Researcher: The target is a bacterial alpha-D-phosphohexomutase C-terminal domain-containing protein: MVKLDRRPSQLLNLLFSKVGAHYYDRIDTPFEGDRKSRENRIRSANPQTLGDLKVIQLDETDGFKFSLEDGGWLLIRFSGTEPIIRVYTETMHQDRVLTILEDGLRIAGLK

The starting nanobody, numbered sequentially rather than by an antibody scheme, is: DVQLVESGGGLVQPGGSLRLSCAASESIFSGYLMAWYRQGPGEQRELVAVIFRNGGTLYADSVKGRFTISRDNAKNMVYLLMSNLRPEDTAVYYCNRNAEKPWGQGTQVTVSS

Predicted starting complex, target first:
């Protein structure tokens, strides 16, 4: 029994943290100023963490997508037709959704 | 089609308080975040406050500690309680789900002595 540090319920919880419940939210907000200048701010922010989760990588293929250590992400995208920035997150930590979004707004200069 | 109607604005002296209301035509608030935005003279709309589905809140730094967003899902209402108002809070205030068109008419808040 001591050799089994992970009981069946603990193993099931670990699986859920990797493949199970996902917590998603999004906030859209107008922004003032030059889009290119705002994009440069986001690109140069180089956050080490978002919502206290380590940032693994930044993908700029379609907006600014920051991959997080829990398998989640933060995405900052500009609207093609309106002066609107969209900030999205998905994470397996429900209690971090708010802080990840807040951090995304901050690095975009919208908080 | 859901309609959002803002009300409760008015003329108030610096240091005063107002409570804004946002009424929805149907029960949508429990499934969605709701937000207040504002547009000052000659400016674009900016985010003011957000209330998330789970009741969590987020505020612009300029209003944190002075404004409180809340909602009553049973009444399809979102509120913004504004305290210690300052002239720079003068704006048309809008509620919205995701900054999506069409915007409501908004409600004017004017802070002036």
């Amino acid at each position: 029994m001591v050799k089994l540090d992970r009981r069946p319920s603990q193993l099931l919880n670990l699986l859920f943290s990797k493949v199970g419940a996902h917590y998603y939210d999004r906030i859209d907000t107008p922004f003032e100023g030059d889009r290119k200048s705002r994009e440069n701010r986001i690109r140069s922010a180089n956050p080490q963490t978002l919502g206290d989760l380590k940032v693994i990588q930044l993908d700029e293929t379609d907006g600014f997508k920051f991959s997080l250590e829990d398998g989640g992400w933060l995405l900052i995208r500009f609207s093609g037709t309106e002066p609107i920035i969209r900030v999205y997150t998905e994470t397996m930590h429900q209690d971090r959704v708010l802080t990840i979004l807040e951090d995304g707004l901050r690095i975009a200069g919208l908080k | 089609d859901v309609q959002l109607v803002e009300s409760g604005g008015g003329l108030v002296q610096p240091g005063g308080s107002l409570r804004l209301s946002c009424a929805a035509s149907e029960s949508i608030f429990s499934g969605y975040l709701m937000a207040w935005y504002r547009q000052g003279p000659g400016e674009q709309r900016e985010l003011v406050a957000v209330i998330f589905r789970n009741g969590g809140t987020l505020y612009a730094d300029s209003v944190k500690g002075r404004f409180t967003i809340s909602r009553d899902n049973a009444k399809n209402m979102v509120y913004l309680l504004m305290s210690n108002l300052r002239p720079e809070d003068t704006a048309v205030y809008y509620c919205n789900r995701n900054a999506e068109k069409p915007w409501g008419q908004g409600t004017q808040v004017t802070v002036s002595s």

Modeller: Every structure and change in binding discussed here is predicted, not measured.

Researcher: Does the nanobody gain or lose affinity with Phe52Leu, in CDR2?

Modeller: It gains predicted affinity and becomes the running best. Leucine keeps phenylalanine's contacts with target Leu98 and Leu101 but leaves target Asp25. A smaller aliphatic side chain may fit these helix leucines better than a rigid ring.

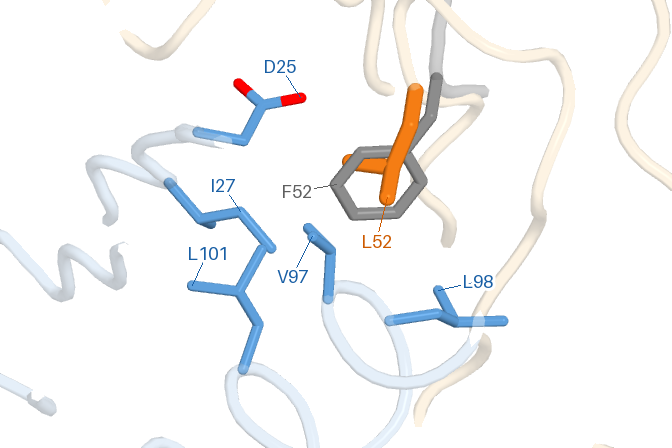
Phe52Leu, with the old side chain gray, the new one orange, and target residues including Asp25, Leu98 and Leu101 blue. Only one of the repeated predictions is pictured each time, with dashes for its possible hydrogen bonds; the description keeps to bonds found in a majority of the models.

Researcher: What is the expected effect of Leu33Thr, in CDR1?

Modeller: It is expected to enhance binding greatly, and is carried forward. Leucine rests against target Ile27, whereas threonine hydrogen-bonds to Asp25 on the same strand. Binder Leu52 now touches that aspartate too, and the backbone of binder Arg53 bonds to it. A small polar residue seems to let the loops settle against this strand.

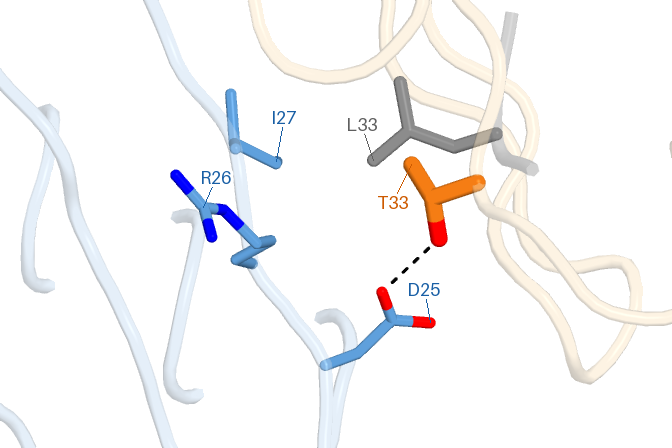
Leu33Thr beside target Asp25, Arg26 and Ile27.

Researcher: Does Asn98Tyr, in CDR3, hold the target more firmly than the running best?

Modeller: No, far less firmly in the prediction, so asparagine stays. It hydrogen-bonds to target Arg26 and, through its backbone, to target Arg86. With tyrosine the nanobody changes position, and the ring only grazes target Ile56. It is probably too bulky for the original site.

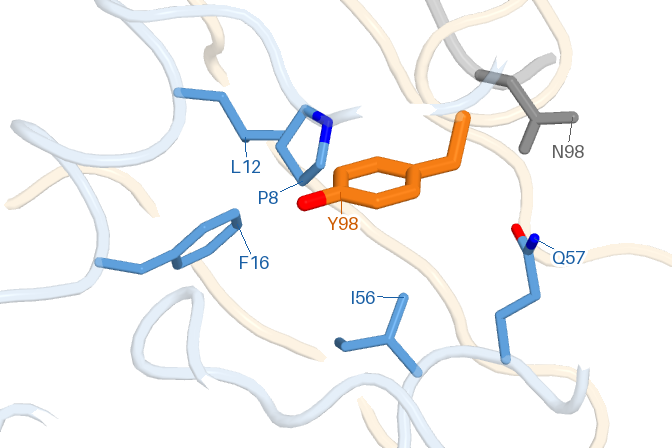
Asn98Tyr, with the old binder laid onto the new pose, near target Leu12, Phe16 and Ile56.

Researcher: Does Thr57Ile, in CDR2, gain or lose affinity?

Modeller: Neither; predicted affinity is about the same, and threonine stays. Either residue only brushes target Leu98, so the added hydrophobic surface has little to meet.

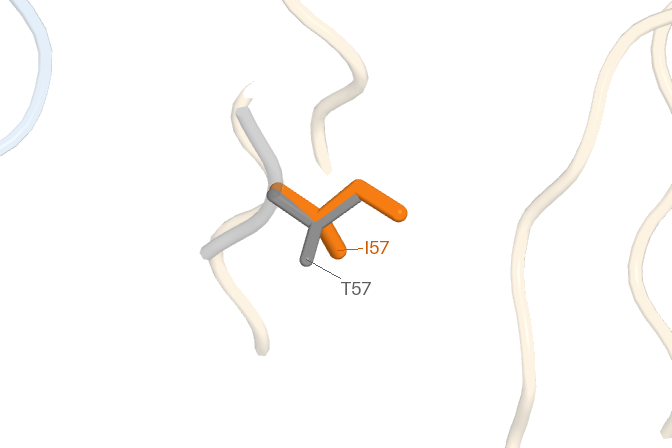
Thr57Ile, with no target residue close enough to draw.

Researcher: What should I expect from Arg53Ile, in the same loop?

Modeller: No appreciable effect is expected, so it is not kept. Both residues lie against target Asp25 and hydrogen-bond to it through their backbone, which suggests the positive charge is dispensable.

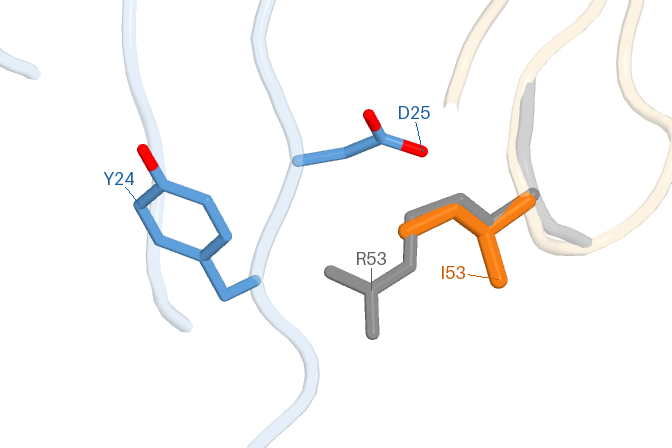
Arg53Ile beside target Tyr24 and Asp25.

Researcher: Is the target bound more firmly with Thr33Lys?

Modeller: No, about as firmly by prediction, and threonine remains. Lysine gives up the hydrogen bond to target Asp25 for a salt bridge with target Asp28, while sitting against the like-charged target Arg26. These gains and costs may cancel.

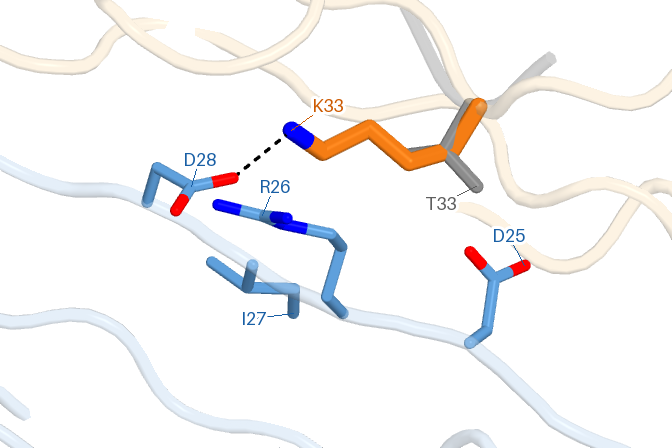
Thr33Lys beside target Asp25, Arg26 and Asp28.

Researcher: Does the Leu52Gly candidate gain or lose affinity?

Modeller: It loses much predicted affinity and is dropped. In the running best, leucine spans target Asp25, Ile27, Leu98 and Leu101, linking strand and helix. Glycine scarcely reaches that surface, and hydrogen bonds from binder Arg53 and Asn54 disappear. Removing the side chain probably leaves a gap and loosens the loop.

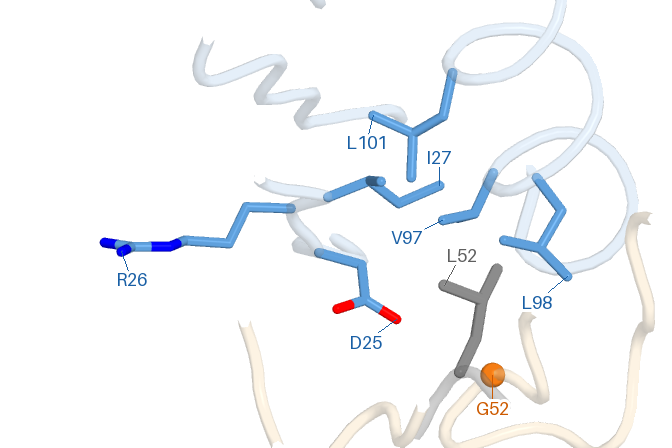
Leu52Gly among target Asp25, Ile27, Leu98 and Leu101.

Researcher: How is Gly56Pro, in CDR2, expected to affect binding?

Modeller: Expected binding hardly changes, so glycine stays. Proline leans on target Leu98, which glycine only skims, but binder Asn54 loses its hydrogen bond to the backbone of target Gln94, perhaps offsetting the gain.

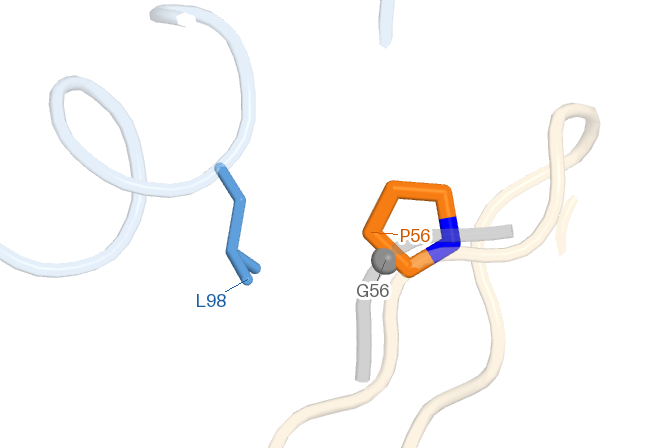
Gly56Pro beside target Leu98.

Researcher: Does Leu58Phe, also in CDR2, give a firmer hold?

Modeller: No, the modelled hold is similar, and leucine remains. Leucine lies along target Leu98, Glu102 and Leu105; the ring trades the first of these for target Ile27 and Lys111. Binder Tyr59 also loses its backbone bond to that lysine. Either large hydrophobic residue appears to serve.

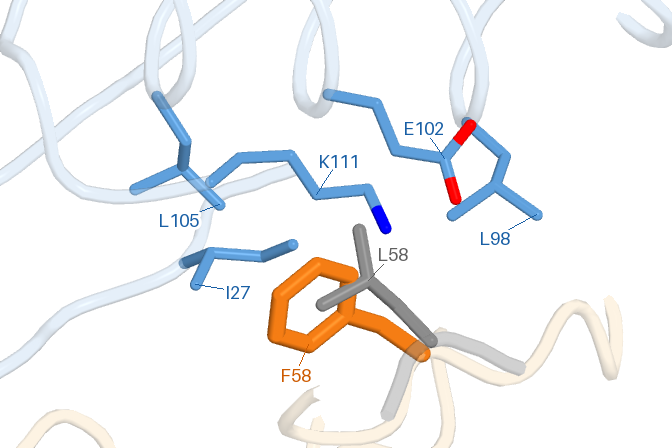
Leu58Phe among target Ile27, Leu98, Glu102, Leu105 and Lys111.

Researcher: Next door, does Tyr59Phe gain or lose affinity?

Modeller: Neither, as computed, and it is not adopted. Both residues bond to target Lys111 through their backbone, which needs no ring hydroxyl.

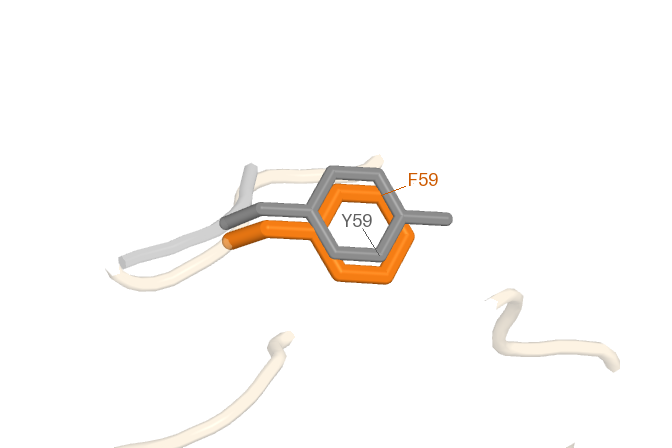
Tyr59Phe, with no target residue near enough to draw.

Researcher: What is the expected effect of Leu52Phe, now that the binder has Thr33?

Modeller: It is expected to diminish binding greatly, so leucine stays. The ring still meets target Asp25, Leu98 and Leu101 but misses Ile27. Binder Arg53 and Asn54 lose their hydrogen bonds to target Asp25 and Gln94, suggesting that the bulkier residue unseats its neighbours.

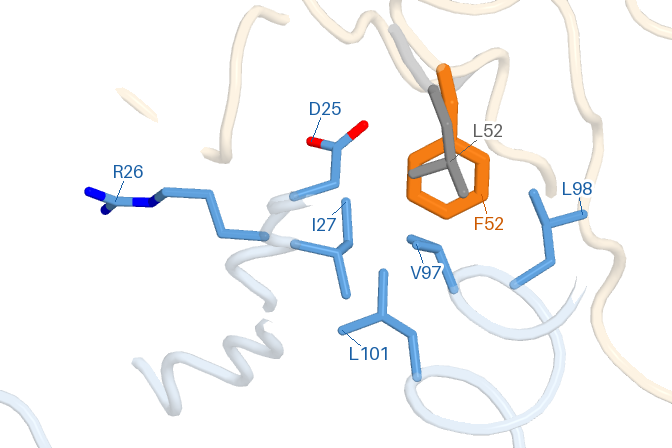
Leu52Phe among target Asp25, Ile27, Leu98 and Leu101.

Researcher: Does Tyr32Gln/Ala99Tyr bind more firmly than the running best?

Modeller: Yes, it is predicted to, and both substitutions are carried forward. In CDR1, neither residue at position 32 makes a lasting target contact. In CDR3, alanine touches target Asp28 and Ile84, while tyrosine meets target Pro30 and Ile84. Aromatic rings often sit well against proline, but neither substitution appears alone, so the credit cannot be assigned.

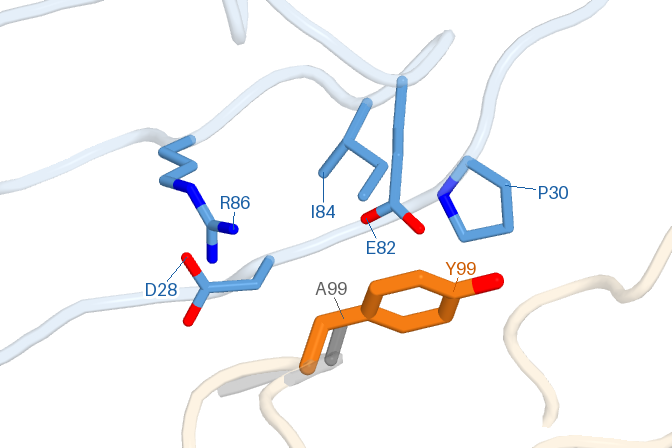
Ala99Tyr near target Asp28, Pro30 and Ile84.

Researcher: Does affinity rise or fall with Leu52His?

Modeller: Predicted affinity falls sharply, and the candidate is dropped. No reliable bound arrangement emerges, so its contacts are unknown. A polar ring plausibly suits target Ile27, Leu98 and Leu101 less well than leucine does.

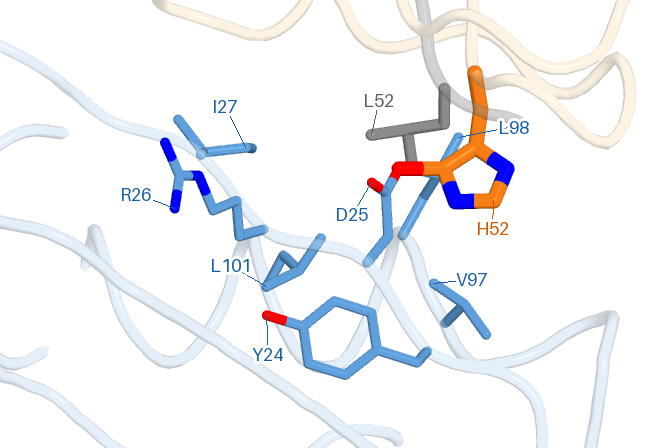
Leu52His with target Asp25, Ile27, Leu98 and Leu101.

Researcher: What effect is expected from Gly56Gln?

Modeller: Essentially none on predicted binding, so glycine remains. Glutamine reaches further, hydrogen-bonding to the backbone of target Asp95 and Leu98, while binder Leu58 loses touch with target Leu105. The new bonds may only repay the cost of displacing water.

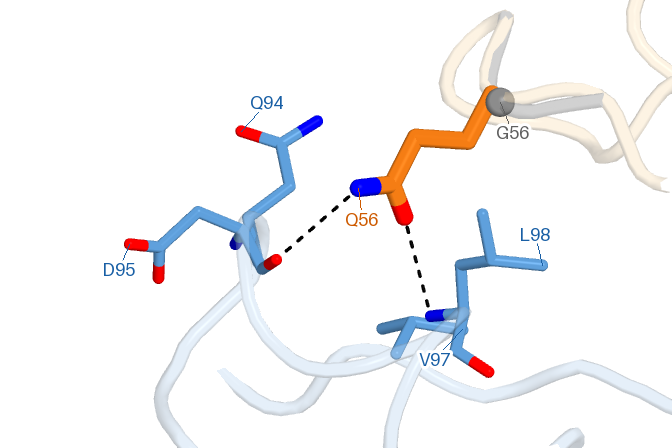
Gly56Gln beside target Gln94, Asp95 and Leu98.

Researcher: Is the target held more firmly with Leu58Pro?

Modeller: No, far less firmly by prediction, and leucine stays. The candidate cannot be placed on the target with confidence. Proline may bend the binder's backbone as well as forfeit leucine's reach across target Leu98, Glu102 and Leu105.

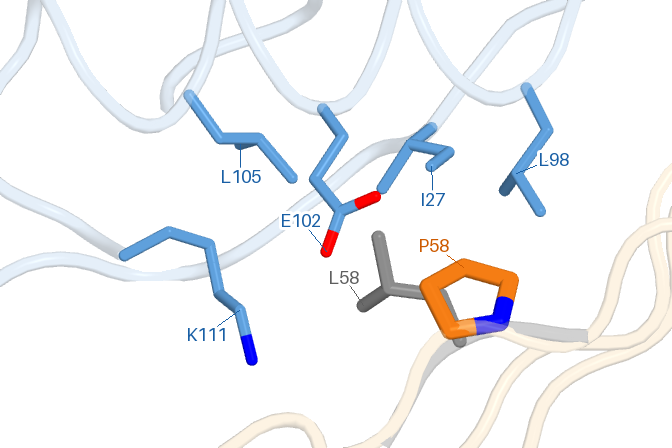
Leu58Pro laid onto the earlier design's pose, near target Leu98, Glu102 and Leu105.

Researcher: Does Thr33Asn gain or lose affinity?

Modeller: It loses a great deal of computed affinity and is set aside. Asparagine keeps the hydrogen bond to target Asp25 and adds another to the backbone of target Arg26, yet binder Leu52 parts from target Leu98 and Leu101. That lost hydrophobic contact may be the cost. Size alone cannot explain it, since lysine is tolerated.

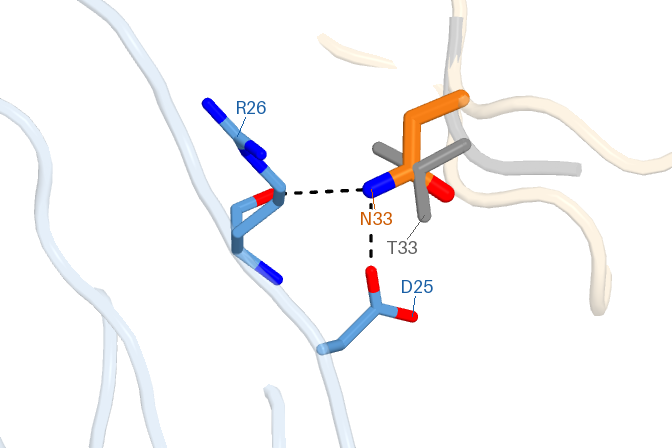
Thr33Asn beside target Asp25 and Arg26.

Researcher: What is the expected effect of Leu52Phe/Tyr99Ala?

Modeller: Binding is expected to weaken greatly, so neither substitution is kept. Phenylalanine touches the same target residues as leucine, but binder Arg53 and Asn54 again lose hydrogen bonds. Alanine meets target Asp28, Thr29 and Pro30, giving up tyrosine's contact with target Ile84. Leu52Phe is already very costly alone, so the share due to Tyr99Ala is unclear.

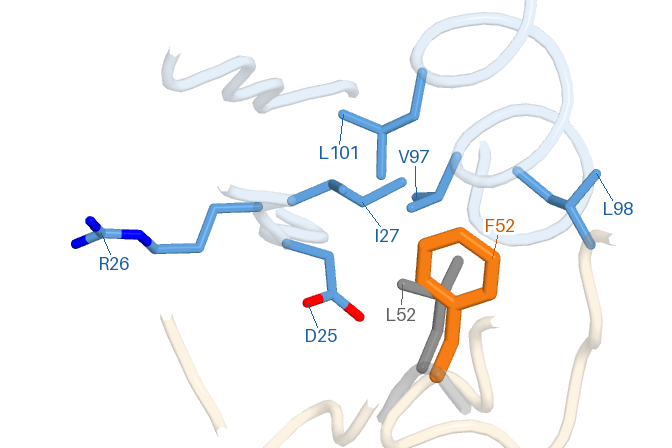
Leu52Phe near target Asp25, Ile27, Leu98 and Leu101.

Researcher: Which design is best overall?

Modeller: The one carrying Tyr32Gln/Leu33Thr/Phe52Leu/Ala99Tyr. It is predicted to bind far better than the start, with a confidently modelled interface. Its sequence is: DVQLVESGGGLVQPGGSLRLSCAASESIFSGQTMAWYRQGPGEQRELVAVILRNGGTLYADSVKGRFTISRDNAKNMVYLLMSNLRPEDTAVYYCNRNYEKPWGQGTQVTVSS

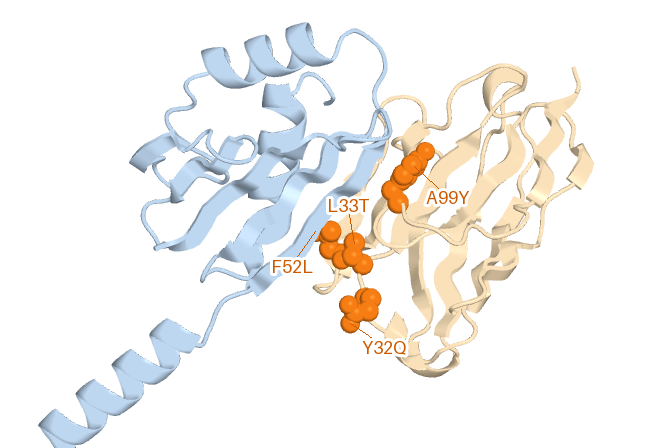
The final complex, with the target pale blue, the binder pale orange and side chains that differ from the start as orange spheres.

Researcher: What does this target want from a binder?

Modeller: The predictions favor leucine at binder position 52, between target Ile27 and the helix bearing Leu98 and Leu101, and a large hydrophobic residue, leucine or phenylalanine, at binder position 58 along that helix. Facing the target's charged strand they favor particular polar residues: threonine at binder position 33 for target Asp25, with lysine comparable, and asparagine at binder position 98 for target Arg26. Binder Tyr99, against target Pro30 and Ile84, is favored as a pair with binder Gln32.

On the binder, they disfavor glycine, phenylalanine or histidine at 52, leucine or asparagine at 33, proline at 58 and tyrosine at 98. The substitutions at 53, 56, 57 and 59 make little difference. Extra hydrogen bonds do not by themselves improve predicted binding, so judge each substitution also by whether its neighbours keep their contacts.